# A minibinder against a nucleotide modification associated domain

The surface covered by this binder was mostly helical, with exposed hydrophobic side chains beside a stretch of acidic and basic ones. It belonged to a nucleotide modification associated domain-containing protein, and the binder was a three-helix chain of 69 residues.

Target: MDKINAEAMQKVYDENFQTFLKKNADYGSSFEESLEQFGEVAGIVRISDKYQRLVNLTKNKNQVLESKSDTLKDMANYCLMLAVWLEGKNG

Starting binder: SRELRRRIEELERKDPEAHRELVRFLIEFSIEFDAAHPGVPFTGEENAALLRLQIEKAEEFLREWEARQ

The two are predicted to dock like this:
């Protein structure tokens, strides 16, 4: 059975949506404020810092695989939030 | 604020190379901040602190660029 399958993907989408909900409820709209201050550059900056964290985790062979997965899921949410903001800005 | 956004947009229009340098600088700063704060995702306090520092750094960069115009 392929590890990348519909059930596994749905689970990650559901988890990421719950993370998004909790993040907005717990500390407000810091990311949206950063987008208002900087434009889309704010999104690129946050995506870039998560990418670099992933690179650093790969260089440190003793890093926990779970840490790489968490970083990727956080990065994916920033990508999705930036996409939503860009569509709303133009719509 | 809309003022910072307008200043960044003017920078991009008038001096695309300087704009790329600002973006690189903000990325490098965010990477350093991320390395100092190992949690994923950041707390609301960490996100707010990063935002305040990014604003400060961008304003400093823009002030220097504008002084040369």
């Amino acid at each position: 059975m392929d590890k990348i399958n519909a059930e596994a993907m749905q689970k990650v989408y559901d988890e990421n949506f719950q993370t998004f909900l909790k993040k907005n409820a717990d500390y407000g709209s810091s990311f949206e404020e950063s987008l208002e201050q900087f434009g889309e550059v704010a999104g690129i900056v946050r995506i870039s810092d998560k990418y670099q964290r992933l690179v650093n985790l790969t260089k440190n062979k003793n890093q926990v695989l779970e840490s790489k997965s968490d970083t990727l899921k956080d990065m994916a949410n920033y990508c999705l939030m930036l996409a939503v903001w860009l569509e709303g800005k133009n719509g | 604020s809309r003022e910072l956004r307008r200043r960044i947009e003017e920078l991009e229009r008038k001096d695309p190379e300087a704009h790329r340098e600002l973006v690189r600088f903000l990325i490098e700063f965010s990477i350093e901040f991320d390395a100092a704060h190992p949690g994923v995702p950041f707390t609301g306090e960490e996100n707010a602190a990063l935002l305040r520092l990014q604003i400060e750094k961008a304003e400093e960069f823009l002030r220097e660029w504008e002084a040369r115009q």

All structures and effects here came from prediction and may not match real binding. Each candidate carried substitutions in the template, the best binder so far, and was compared with it.

## The margins of the interface

The first candidate changed Lys57 to Asn in helix 3, where the lysine had no steady target contact. The substitution was predicted to improve binding, and this became the template. Asn57 made no lasting contact either, but binder Phe42 now met target Arg46, so the benefit may have been indirect.

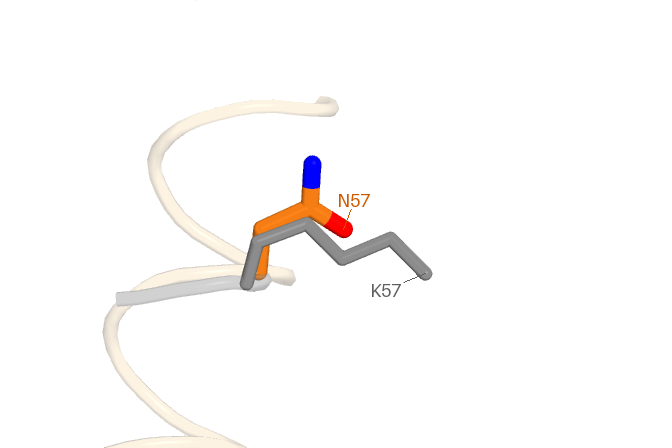
Lys57 to Asn, with no target residue near enough to draw; close-ups show old side chains in gray, new ones in orange and target residues in blue. The close-ups each come from a single predicted structure, whose polar contacts are dashed; the text counts only contacts that most of the models share.

Next came Leu22 to Phe and Glu60 to Arg, neither originally in steady contact with the target. Predicted affinity rose, and both were kept. Phe22 reached target Phe38 while Arg60 stayed clear. The aromatic contact was a plausible cause, though neither substitution was tested alone.

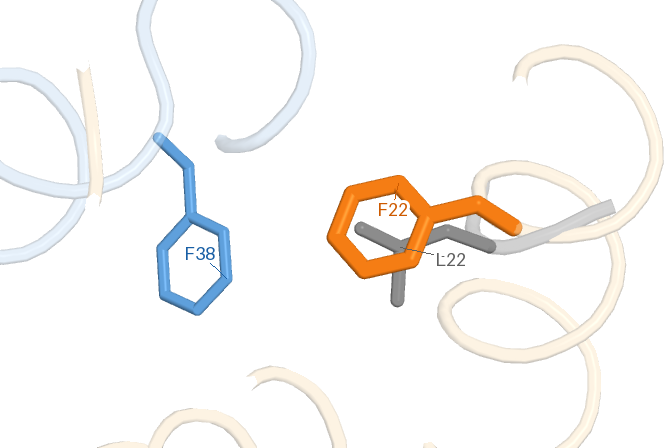
Leu22 to Phe, beside target Phe38.

## The charged stretch and its neighbors

One candidate combined Ile31 to Arg, Val40 to Ser, Phe42 to Pro and Ile55 to Thr. These had touched, respectively, target Asp49 and Gln52; Arg53, Asp70 and Asp74; Arg46; and Gln37 and Phe38. The predicted effect was strongly negative. No reliable complex emerged, perhaps because so much hydrophobic contact went at once.

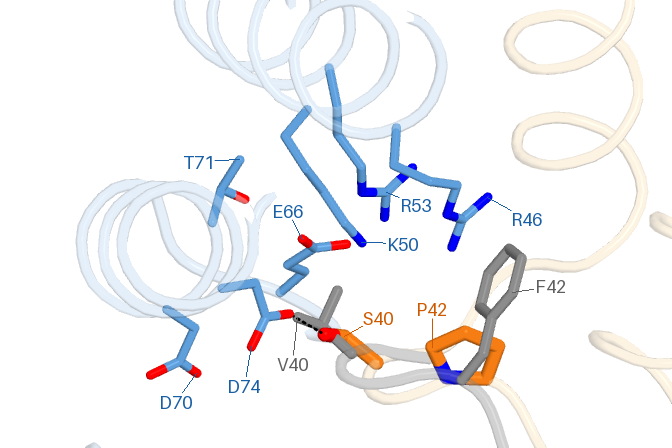
Val40 to Ser and Phe42 to Pro, near target Arg46, Arg53, Asp70 and Asp74.

Another joined Leu4 to Gln, Arg5 to Lys, Asp34 to Asn and Asn47 to Glu. Leu4 and Arg5 had lain against target residues 36 to 39, Asp34 had formed salt bridges with target Lys50 and Arg53, and Asn47 had hydrogen-bonded to target Arg46. The set was expected to hurt badly. The binder could not be placed with confidence, leaving the cause unresolved.

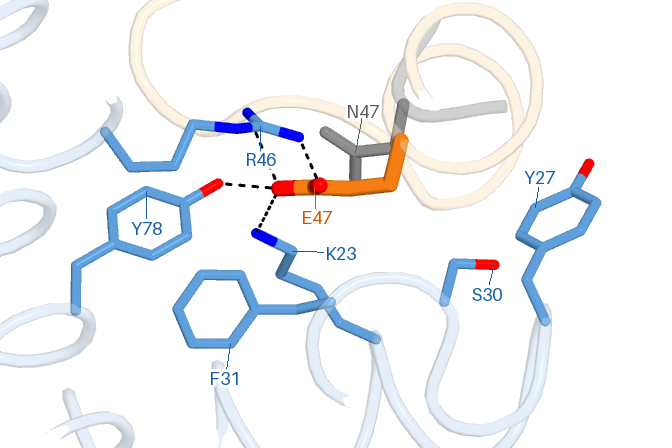
Asn47 to Glu, near target Ser30, Arg46 and Tyr78.

Ile31 to Thr altered only the helix 2 residue resting on target Asp49 and Gln52. Predicted affinity fell sharply. Thr31 hydrogen-bonded to Asp49 and still touched Gln52, but binder Ser30 lost its packing with Asp49, as did Val40 with target Arg53. Isoleucine's nonpolar bulk apparently mattered more than added hydrogen bonds.

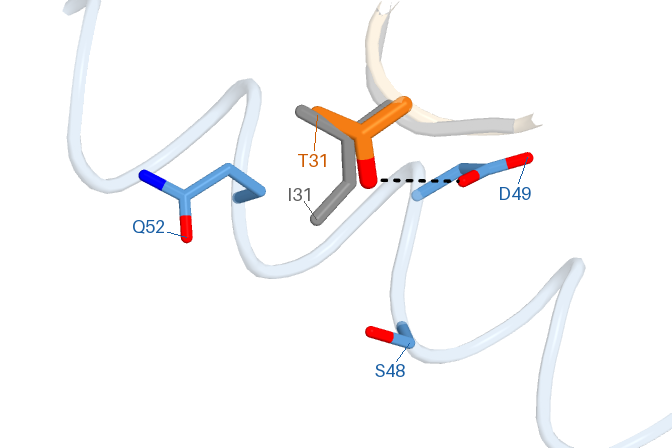
Ile31 to Thr, with target Ser48, Asp49 and Gln52.

Leu4 to Ile, Leu26 to Glu, Asp34 to Glu and Leu51 to Ile came together. Leu4 and Leu26 had covered target Phe38, Asp34 had bridged target Lys50 and Arg53, and Leu51 had met target Glu33 and Ser34. They were predicted to impair binding severely, and the template stood. Both isoleucines kept some contact, but Glu26 only grazed Phe38, Glu34 bridged Lys50 alone, and the binder's loop released Arg53. A charge beside the aromatic ring may have added to the damage.

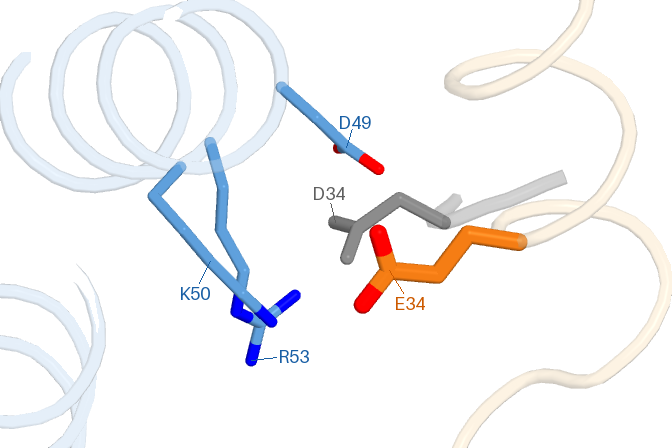
Asp34 to Glu, with target Asp49, Lys50 and Arg53.

## The central helices

Leu4 to Glu and Gln54 to Ile, both at residues touching target Phe38, accompanied Ser30 to Tyr and Leu51 to Asn. Ser30 had hydrogen-bonded to target Asp49, and Leu51 had leaned on target Glu33 and Ser34. Predicted affinity fell steeply. No dependable arrangement was found; crowding by tyrosine and the loss of the leucines were both possible causes.

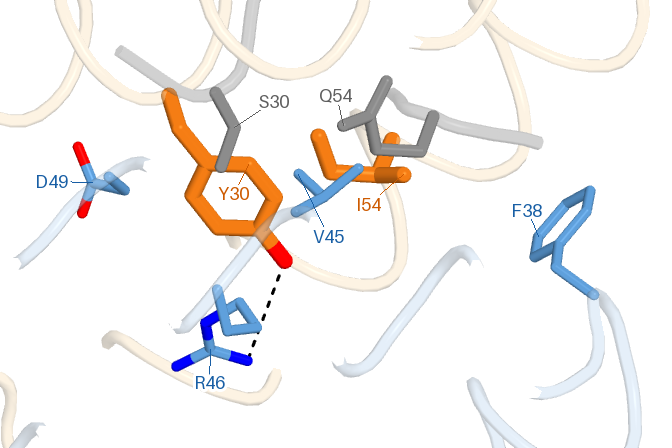
Ser30 to Tyr and Gln54 to Ile, with target Phe38, Val45, Arg46 and Asp49.

The next candidate carried Ser1 to Lys, Ile27 to Tyr, Ile31 to Leu and Gly39 to Tyr. Ser1 and Gly39 had only brushed the target, whereas Ile27 had sat on target Val45 and Ser48, and Ile31 on target Asp49 and Gln52. The combination was expected to hurt greatly. The binder's placement became uncertain, possibly because the new side chains fitted poorly along helix 2.

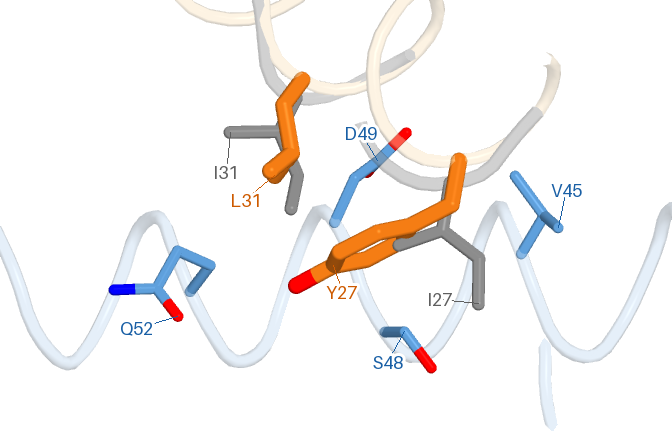
Ile27 to Tyr and Ile31 to Leu, facing target Val45, Ser48, Asp49 and Gln52.

Ser1 to Phe and Ile27 to Val revisited the terminus skimming target Glu36 and Gln37 and the contact with target Val45 and Ser48. The pair was predicted to diminish binding and was dropped. Phe1 found no steady partner, and Val27 kept the same neighbors. Valine may have filled the space less well, though its effect was not isolated.

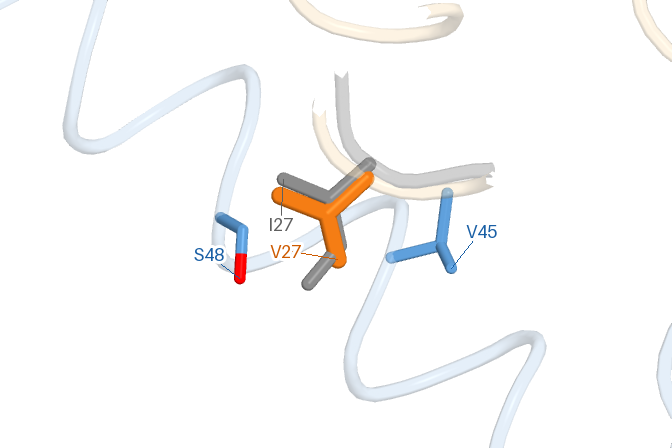
Ile27 to Val, against target Val45 and Ser48.

## The two ends of the binding surface

Arg5 to Lys was combined with Ile31 to Val, Phe42 to Tyr and Leu51 to Phe. Arg5 had hydrogen-bonded to the backbone of target Glu36 and Gln37; the others had touched, respectively, target Asp49 and Gln52, Arg46, and Glu33 and Ser34. The predicted effect was markedly negative. Lys5 lost the Glu36 bond, and binder Val40 left target Arg53, although Tyr42 reached target Lys23 and Phe51 reached Gln37. That Val40 loss echoed the Thr31 result, hinting that a smaller residue 31 loosened the loop.

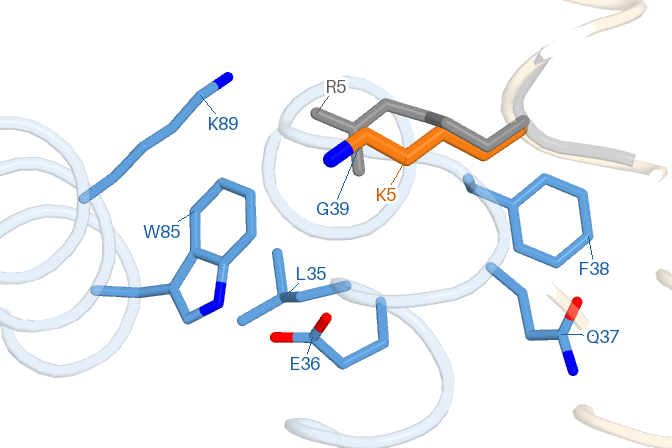
Arg5 to Lys, near target Glu36, Gln37, Trp85 and Lys89.

Asp34 to Glu was then tried alone, lengthening the acid that sat by target Asp49 and bridged target Lys50 and Arg53. It was predicted to impair binding. Both salt bridges survived, as did the like charge near Asp49, but the backbone hydrogen bonds linking binder residues 34 and 37 with Arg53 disappeared. The longer chain probably disturbed that close fit.

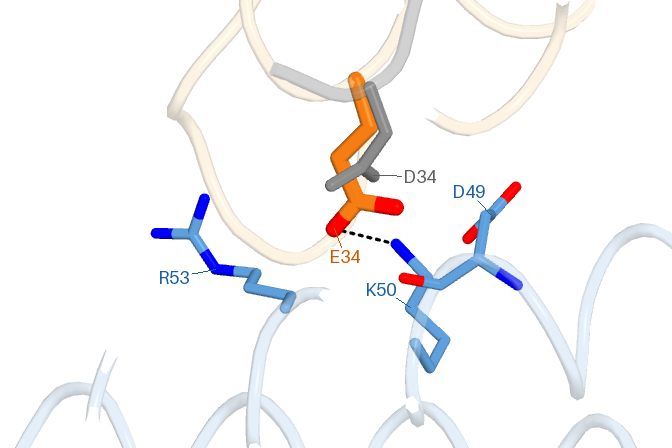
Asp34 to Glu, among target Asp49, Lys50 and Arg53.

Arg5 to Leu replaced a residue that bonded to target Glu36 and Gln37 and lay near the like charge of target Lys89. Predicted affinity was essentially unchanged, and the template stayed. Leu5 retained the backbone-to-backbone bond with Gln37, and binder Pro41 met target Lys23. Arginine's side chain seemed dispensable, its contacts perhaps offset by repulsion.

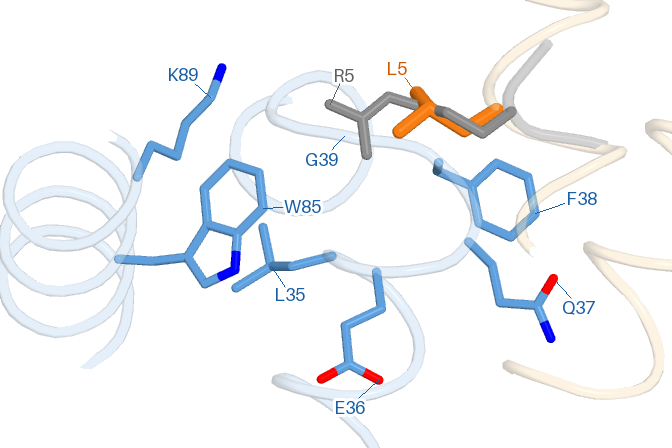
Arg5 to Leu, near target Glu36, Gln37 and Lys89.

His19 to Phe, Glu21 to Ala, Asp34 to Ser and His37 to Asn followed. His19 and Glu21 had lacked steady target contacts, Asp34 had bridged target Lys50 and Arg53, and His37 had hydrogen-bonded to Arg53. The set was predicted to boost binding and became the template. Phe19 settled against target Val41, Ala21 stayed clear, and Phe22 left target Phe38. Binder Ser34 and Asn37 both hydrogen-bonded to Arg53, and serine removed a negative charge beside target Asp49. Added packing and reduced repulsion could each have contributed.

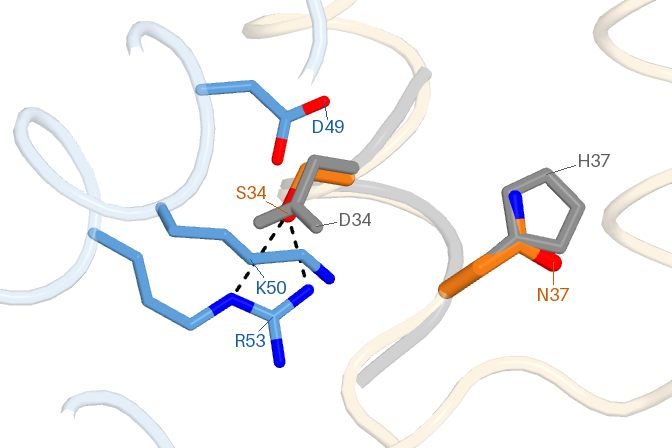
Asp34 to Ser and His37 to Asn, with target Asp49, Lys50 and Arg53.

## The aromatic patch and the loop

One candidate made Arg5 to Ser, Ser34 to Tyr, Leu50 to Asp and Ala58 to Lys. The old residues had touched, respectively, target Gln37 and Trp85; Asp49 and Arg53; Arg46; and Phe38. This was expected to hurt severely. No trustworthy complex resulted, perhaps because large side chains had entered snug sites at 34 and 58.

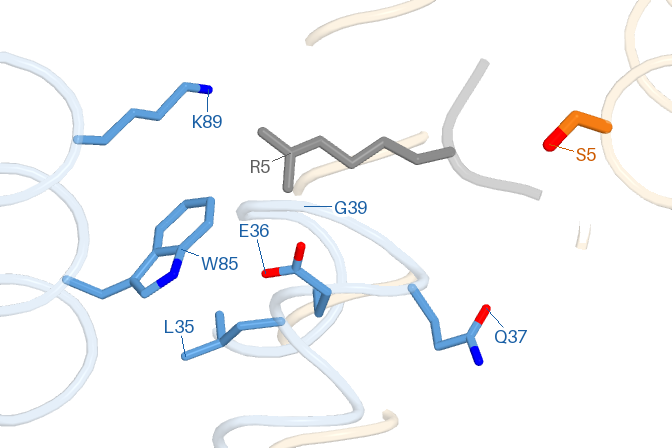
Arg5 to Ser, laid onto the template's pose, near target Gln37, Trp85 and Lys89.

Leu4 to Ser changed a helix 1 residue lying against target Phe38. Predicted affinity fell a long way. Ser4 merely skimmed target Gln37, and a salt bridge gained between binder Arg5 and target Glu36 did not compensate. Leucine's hydrophobic cover of the ring appeared important.

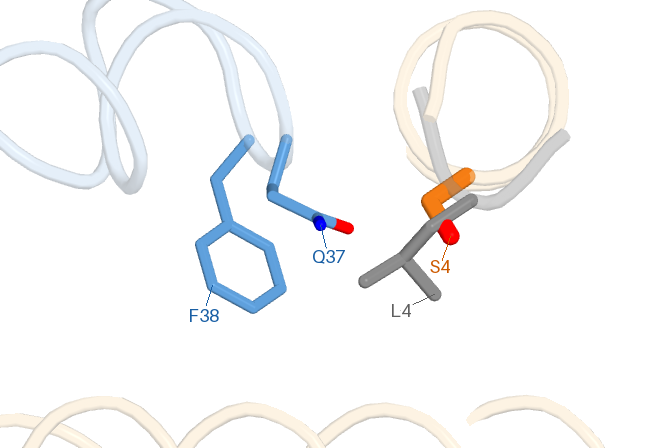
Leu4 to Ser, beside target Gln37 and Phe38.

Gly39 to Lys altered a binder loop residue in faint contact with target Arg53. The predicted effect was about neutral, and it was not kept. Lys39 remained peripheral, which probably explained the tolerance; binder Pro41 met target Lys23, while binder Ser34 lost its packing with target Asp49.

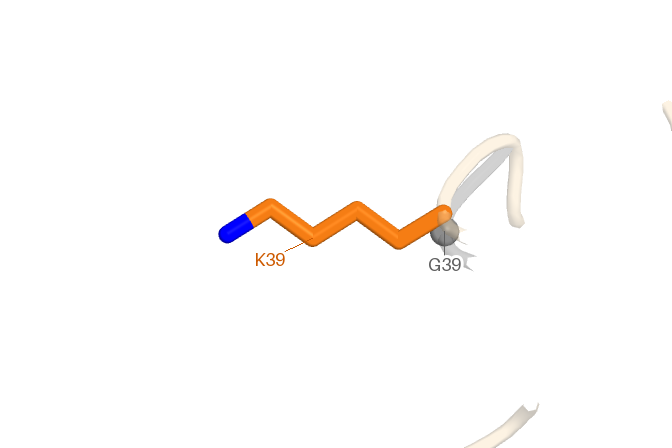
Gly39 to Lys, with no target residue near enough to draw.

## The whole interface

The best design carried Phe19, Ala21, Phe22, Ser34, Asn37, Asn57 and Arg60. It was predicted to improve binding greatly over the start, with a confidently modelled interface.

Final binder: SRELRRRIEELERKDPEAFRAFVRFLIEFSIEFSAANPGVPFTGEENAALLRLQIENAERFLREWEARQ

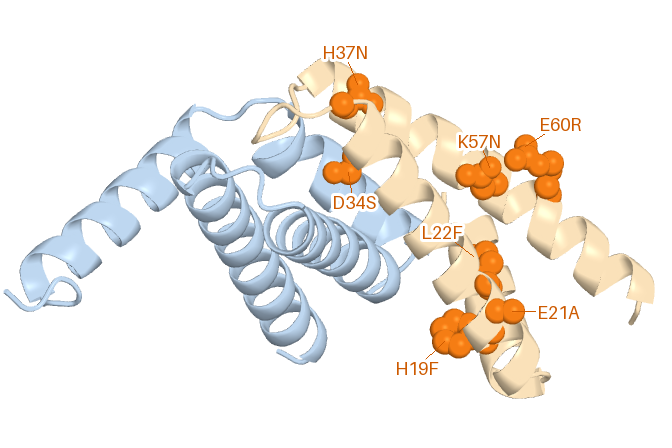
The final complex, with the target pale blue, the binder pale orange and side chains differing from the start as orange spheres.

The predictions favored mostly nonpolar cover for target Phe38, supplied by binder Leu4, Ile8, Leu26, Ile55 and Ala58, alongside Gln54. Hydrophobic side chains also suited target Val41, met by Phe19 and Val23, and target Val45, met by Ile27.

Along the charged stretch, they favored close fit: binder Ile31 against target Asp49 and Gln52, small hydrogen-bonding residues at binder positions 30 and 34, and a loop holding target Arg53 through Asn37, Pro38 and Val40. Binder Phe42, Asn47 and Leu50 surrounded target Arg46.

The clearest things to avoid were small polar replacements for binder Leu4 or Ile31 and a longer acid at position 34. Positions 5 and 39 each tolerated a very different side chain, and extra hydrogen bonds or salt bridges did not make up for lost packing in the predictions.